# Minibinder design against a GntR family transcriptional regulator

The target is a GntR family transcriptional regulator from Alphaproteobacteria.

Target sequence: MNRIAVAREMGSPLHHQIYLVLADGISTGRYAVGEALPTEEQLTRMFSVSRITVRRAMASLQDAGLIERGAGRRTVVKPQIGQAMRMPMSSVIENIVAYGTETVAKVLEFGYVEARGFAREKLWQGDRPVQRAVRVRSQNGVPVMHLVSYVPEALGRTFTADELNRIPLYKLLARAGVKIAGAQQLVSASLAEPLVASRLGVKVGAALIDLRSLMLDRDGRAVEYVEMLAVPEHLKLRYDMQPEQFQSSSSSGPRASRAPHERAGRARSGRK

Starting binder: MDSPKEINEELEKLIDELAEKLDKSGNDDFIMVQLRLLLQILNQEVAEGKIKSRKEAKKKVKEIEKKILGN

All structures and effects on binding described here come from computational prediction, and none has been measured.

## Helices 2 and 3 beside target M89 and I93

The first candidate carries E45Q and K67I, and the pair is predicted to be harmless, with no clear gain. Binder position 45 only grazes target M89, whether it holds glutamate or glutamine. I67 settles against target I93, which the lysine merely brushed, but this small hydrophobic contact brings no evident net benefit. The starting sequence remains the working design.

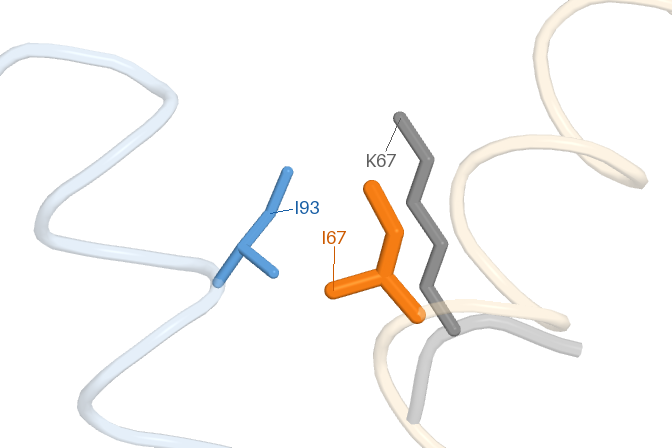
K67I beside target I93, with the old side chain in gray, the new one in orange and target residues in blue. In every panel, a dashed line is a polar contact in that particular model; the description keeps to bonds found in a majority of the models.

## The target segment from K179 to A183

With E12L and R36S, the modelled interface improves. E12, on binder helix 1, formed salt bridges with target K179 and R218; leucine gives these up for nonpolar contact with A181 and R218. On helix 2, R36 lay along target I180 to A183 and hydrogen-bonded to the I180 backbone, whereas serine touches only G182 and A183.

Binder L35 and L39 also gain contacts, with target I96 and A181 respectively. Removing the long arginine may let the helix sit closer, though neither replacement is tested alone. Both enter the working design.

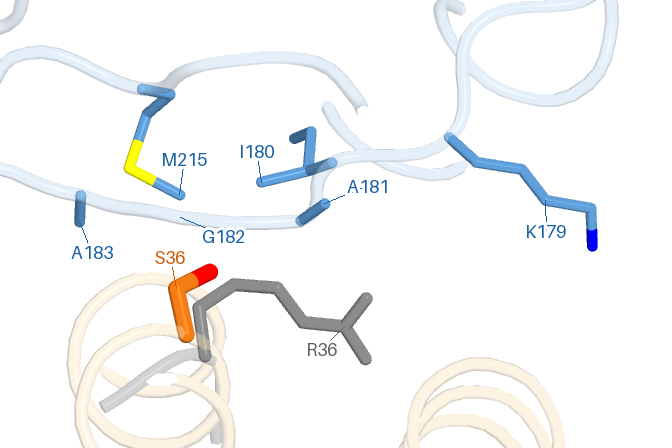
R36S beside the target segment K179 to A183 and M215.

Next come Q40R and L42K, which are predicted to be very harmful. Binder Q40 rested against target G182 and A183 and hydrogen-bonded to the A183 backbone, while L42 touched target M89. The candidate cannot be placed reliably, so its new contacts are unknown. Arginine may fit poorly against that backbone, or lysine may spoil a hydrophobic contact. Neither is kept.

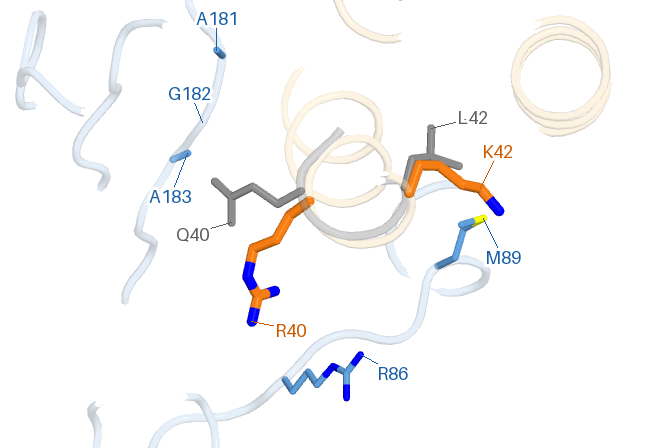
Q40R and L42K laid onto the earlier pose, near target M89, G182 and A183.

## The binder loop and target Y99

The N27Y candidate is predicted to bind more tightly. In the loop before helix 2, binder N27 made only glancing contact with target R137, P168 and Y170. Tyrosine occupies a different site, among target Y99, T103, V144, M145 and L235. It hydrogen-bonds to the H234 backbone, and its own backbone pairs with that of Y99.

A large ring with a polar tip seems well suited to this partly hydrophobic site. Anchoring the loop there apparently outweighs losing the salt bridge between binder E20 and target K171, along with binder D28's contacts to Y99. Y27 joins the working design.

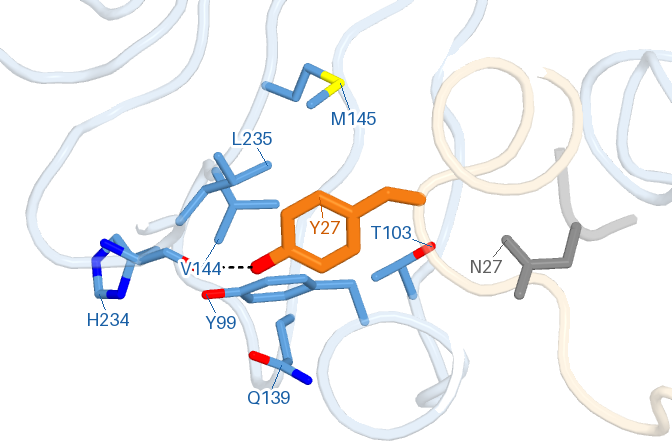
N27Y among target Y99, T103, V144, M145, H234 and L235, with the old binder laid onto the new pose.

## Helices 1 and 2 along the target surface

Combining D16N, L35F and L37Y gives a candidate that outperforms the working design in silico. Binder D16 had a salt bridge to target K179; asparagine still touches that lysine and adds a hydrogen bond to the I180 backbone. F35 meets target I96, as leucine did. Y37 keeps the leucine's contact with target V92, extends to M87 and hydrogen-bonds to Q185.

Elsewhere, binder Y27 gains a hydrogen bond to target Q139, and the backbone of binder A19 gains one to target Y170. Y37 is an appealing explanation, since it serves both nonpolar and polar neighbors, but the credit cannot be divided. All three replacements are carried forward.

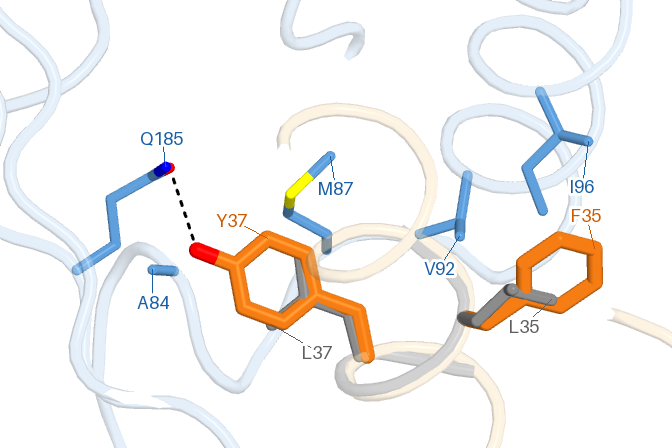
L37Y and L35F near target M87, V92, I96 and Q185, with the old binder laid onto the new pose.

## The ends of helices 2 and 3

When E48Y and I68F are introduced, the modelled interface deteriorates sharply. Binder E48 had no consistent target contact, and I68 lay against target I96. No dependable binding arrangement emerges for the candidate. Phenylalanine might crowd the space beside I96, but the contacts cannot settle which replacement is responsible. The working design is unchanged.

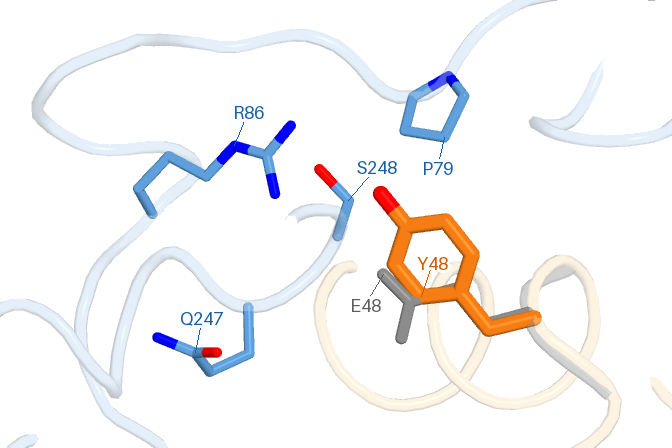
E48Y laid onto the earlier pose, with target P79, R86, Q247 and S248.

## The loop and the start of helix 2

S25Y with F30I underperforms in silico. Binder S25 hydrogen-bonded to target R137 and touched P168; tyrosine retains only the P168 contact. F30 sat among target Y99, L211, L235 and L237, while the smaller isoleucine keeps L211 and otherwise meets M145 and M228. The lost hydrogen bond and poorer filling of the aromatic ring's site are both plausible costs. S25 and F30 stay.

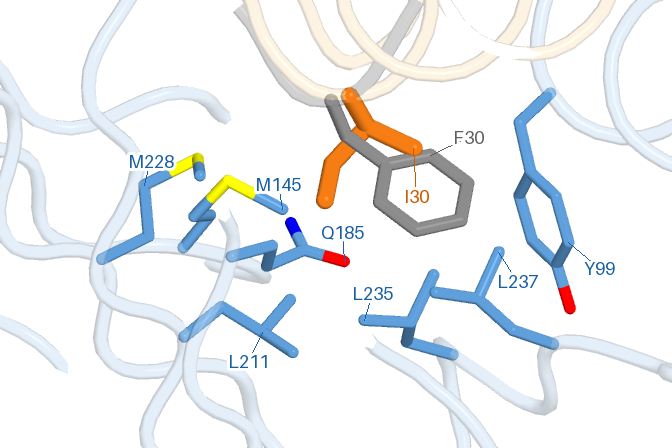
F30I among target Y99, M145, L211, M228, L235 and L237.

The reversion Y27N is predicted to bind far more weakly. It removes the ring that lay among target Y99, T103, V144, M145 and L235, together with its hydrogen bonds to Q139 and the H234 backbone, and the binder's placement becomes uncertain. Earlier designs docked with N27, so the binder may depend more on this anchor now that positions 16, 35 and 37 have changed. The working design keeps Y27.

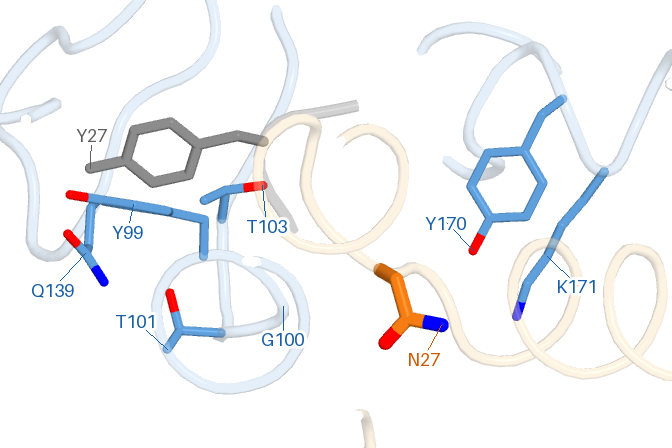
Y27N laid onto the earlier pose, near target Y99, T101, T103 and Q139.

For D28G plus V33Y, the prediction is a severe loss of binding. Binder D28 formed salt bridges with target R135 and R137 and touched L147. Glycine cannot pair with either arginine, and it makes the loop more flexible. Y33 keeps valine's contact with target M215, adds S213 and M228, and hydrogen-bonds to E224. Those additions may fail to offset the lost charge pairing, or the ring may itself be too bulky. Both are discarded.

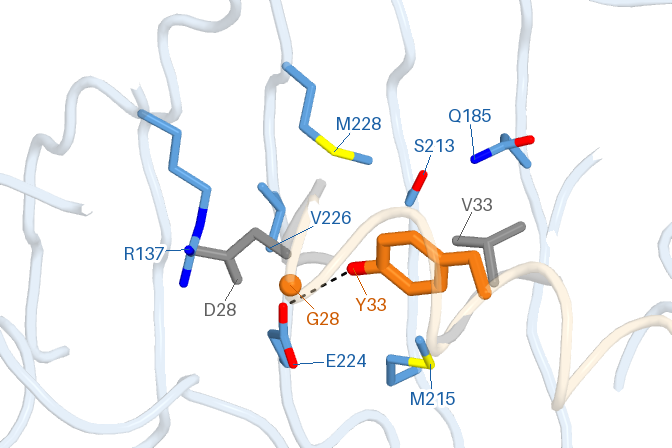
V33Y and D28G near target R137, S213, M215, E224 and M228.

## Contacts with target A181, G182 and N95

Another candidate combines L12V, Q34S and S36G, and it underperforms badly in silico. Binder V12 still reaches target A181 and R218 but loses the leucine's contact with K179. S34 keeps target I96 while giving up glutamine's hydrogen bond and contact with N95. G36 only skims the surface around target G182, where serine made steady contact.

All three side chains shrink, and glycine also tends to destabilize helices, so the damage may be cumulative. None is adopted.

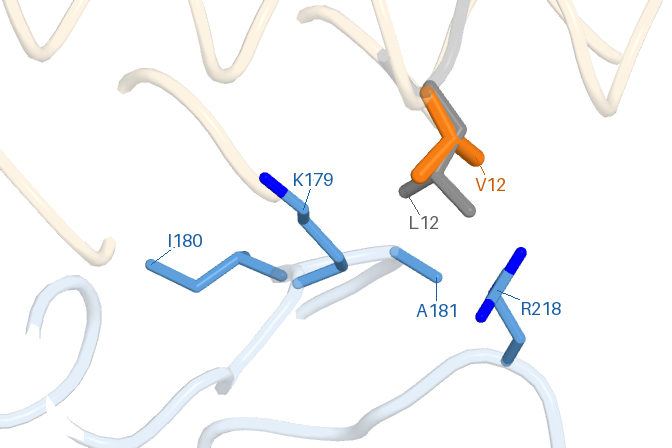
L12V beside target K179, I180, A181 and R218.

## Target arginines R135 and R137

On its own, D28W is predicted to be very harmful. The binder's aspartate paired with target R135 and R137, whereas tryptophan lies against P168 and Y170 instead. Binder D29 picks up a salt bridge to R137, without rescuing the result.

Both candidates that remove D28 fare much worse, one with a tiny residue and one with a huge one. This suggests that the negative charge matters here, and D28 is retained.

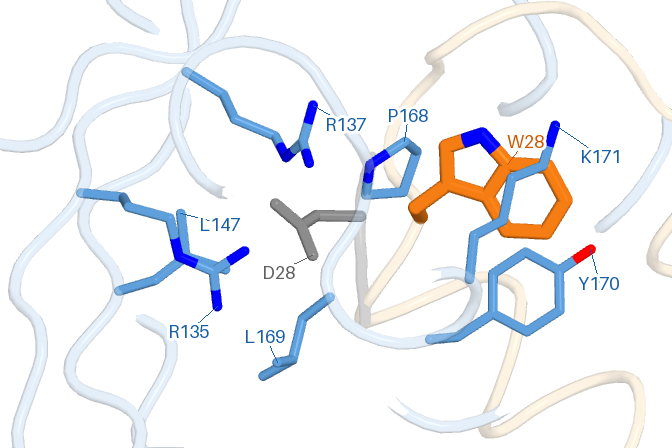
D28W with target R135, R137, L147, P168 and Y170.

## The target helix from M89 to I96

With L38F, the modelled interface deteriorates substantially. Binder L38 touched target M89, and phenylalanine reaches V92, I93 and I96 as well. These added hydrophobic contacts do not explain the result. Farther away, binder K24 loses target T101 and E102, and binder S25 loses its hydrogen bond to R137, so the larger ring may shift how the binder sits. Leucine stays in the working design.

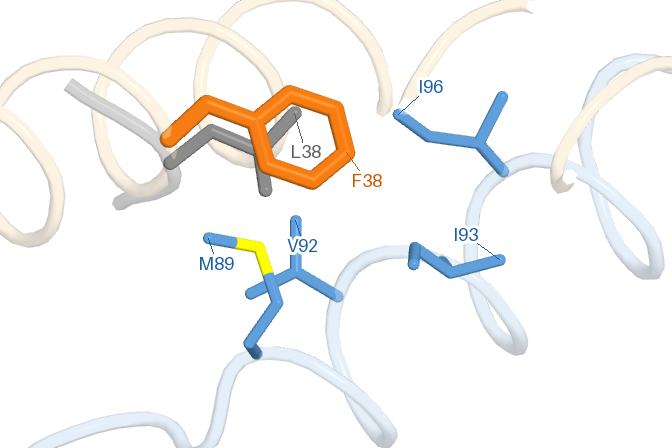
L38F against target M89, V92, I93 and I96.

## Around target Y170 and K171

E20K, D23Y and F35Y together yield a candidate predicted to bind more weakly. Binder E20 touched target A174 and hydrogen-bonded through its backbone to K171; lysine makes only faint contact with Y170 and K171. Y23 gains contact with target P168 and Y170 and a backbone hydrogen bond to K171, a residue the aspartate hardly reached. Y35 meets target I96, just as phenylalanine did.

Removing two negative charges and adding a positive one near K171 may be unfavorable, as may a hydroxyl beside I96. The set is not carried forward.

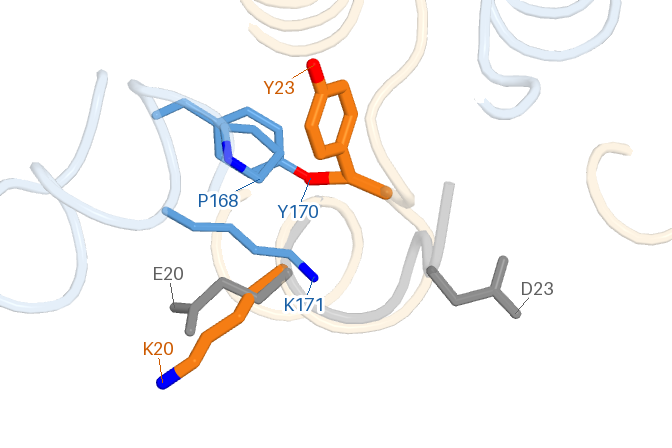
D23Y and E20K near target P168, Y170 and K171, with the old binder laid onto the new pose.

## Helices 2 and 3 around target V92 and I96

The combination of Q34N, Y37W and I68L falls far behind the working design in silico. Previously, binder Q34 hydrogen-bonded to target N95, Y37 to target Q185, and I68 touched target I96. The candidate has no trustworthy docked position. Although each replacement looks conservative, asparagine has less reach, tryptophan lacks the hydroxyl, and leucine branches differently. Any of these could matter, and none is kept.

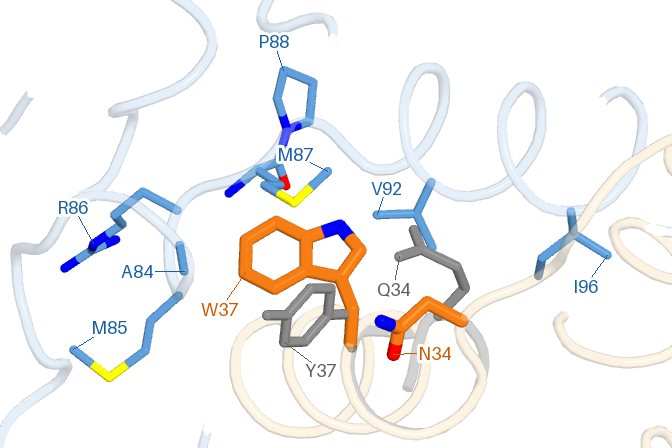
Y37W and Q34N laid onto the earlier pose, near target M87, V92 and I96.

The single replacement I31S is predicted to weaken binding drastically. Binder I31 nestled against target I96, Y99 and G100, and with serine the binder no longer docks convincingly. A small polar side chain probably leaves this hydrophobic patch poorly covered, next to the site holding binder Y27. I31 remains.

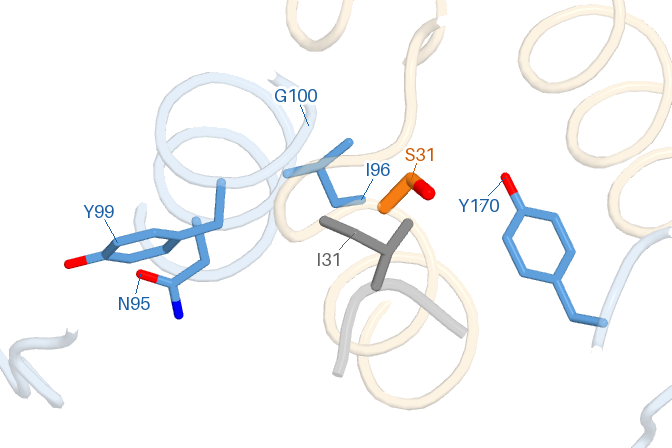
I31S laid onto the earlier pose, near target N95, I96, Y99 and G100.

## The far end of helix 2

A47L makes essentially no difference to the modelled interface. Neither alanine nor leucine at this binder position contacts the target consistently, so the extra hydrophobic surface has no evident partner. The working design keeps A47.

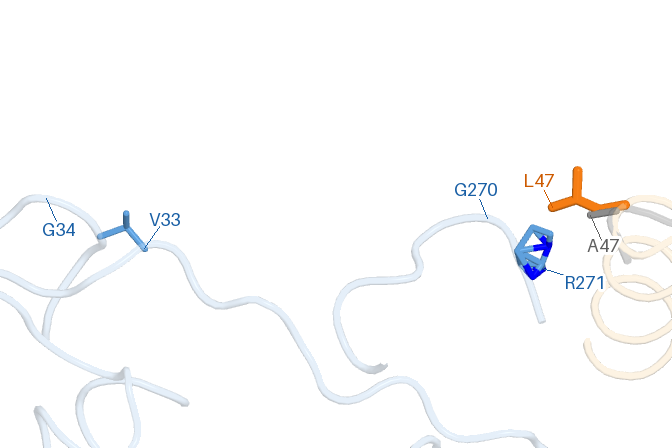
A47L with target V33, G34, G270 and R271.

## What the target wants from a binder

The best design overall carries E12L, D16N, N27Y, L35F, R36S and L37Y. Its modelled interface is confident, and it is predicted to bind far more tightly than the starting binder.

Final binder: MDSPKEINEELLKLINELAEKLDKSGYDDFIMVQFSYLLQILNQEVAEGKIKSRKEAKKKVKEIEKKILGN

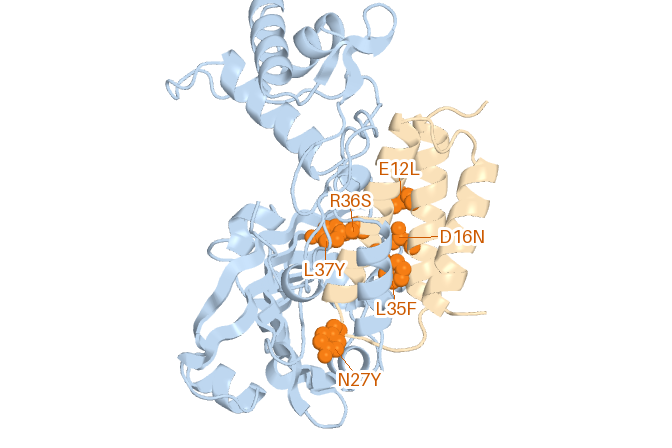
The whole final complex, with the target in pale blue, the binder in pale orange and side chains that differ from the start as orange spheres.

The predictions favor an interface built around the binder's loop and the start of helix 2. Single replacements give the clearest evidence: tyrosine at 27 for the site between target Y99 and L235, aspartate at 28 for target R135 and R137, and hydrophobic isoleucine at 31 against target I96 and Y99. At 38, leucine is preferred to phenylalanine.

Other preferences are less certain because they come from combined replacements. They include an aromatic F30 near target L211 and L237, and hydrogen bonds from Q34 to target N95 and from Y37 to target Q185. Along target K179 to G182, the favored combination is nonpolar L12, neutral polar N16 and small S36. Binder F35, L42 and I68 supply hydrophobic cover for target M89 and I96.

The predictions argue against shrinking the anchors at 27 and 31, removing the charge at 28, or adding bulk at 38. They also suggest caution with positive charges at 20, 40 and 42, and show no clear reward for the peripheral changes at 45, 47 and 67. Extra contacts alone are a poor guide, particularly when they come at the expense of the loop's hold on the target.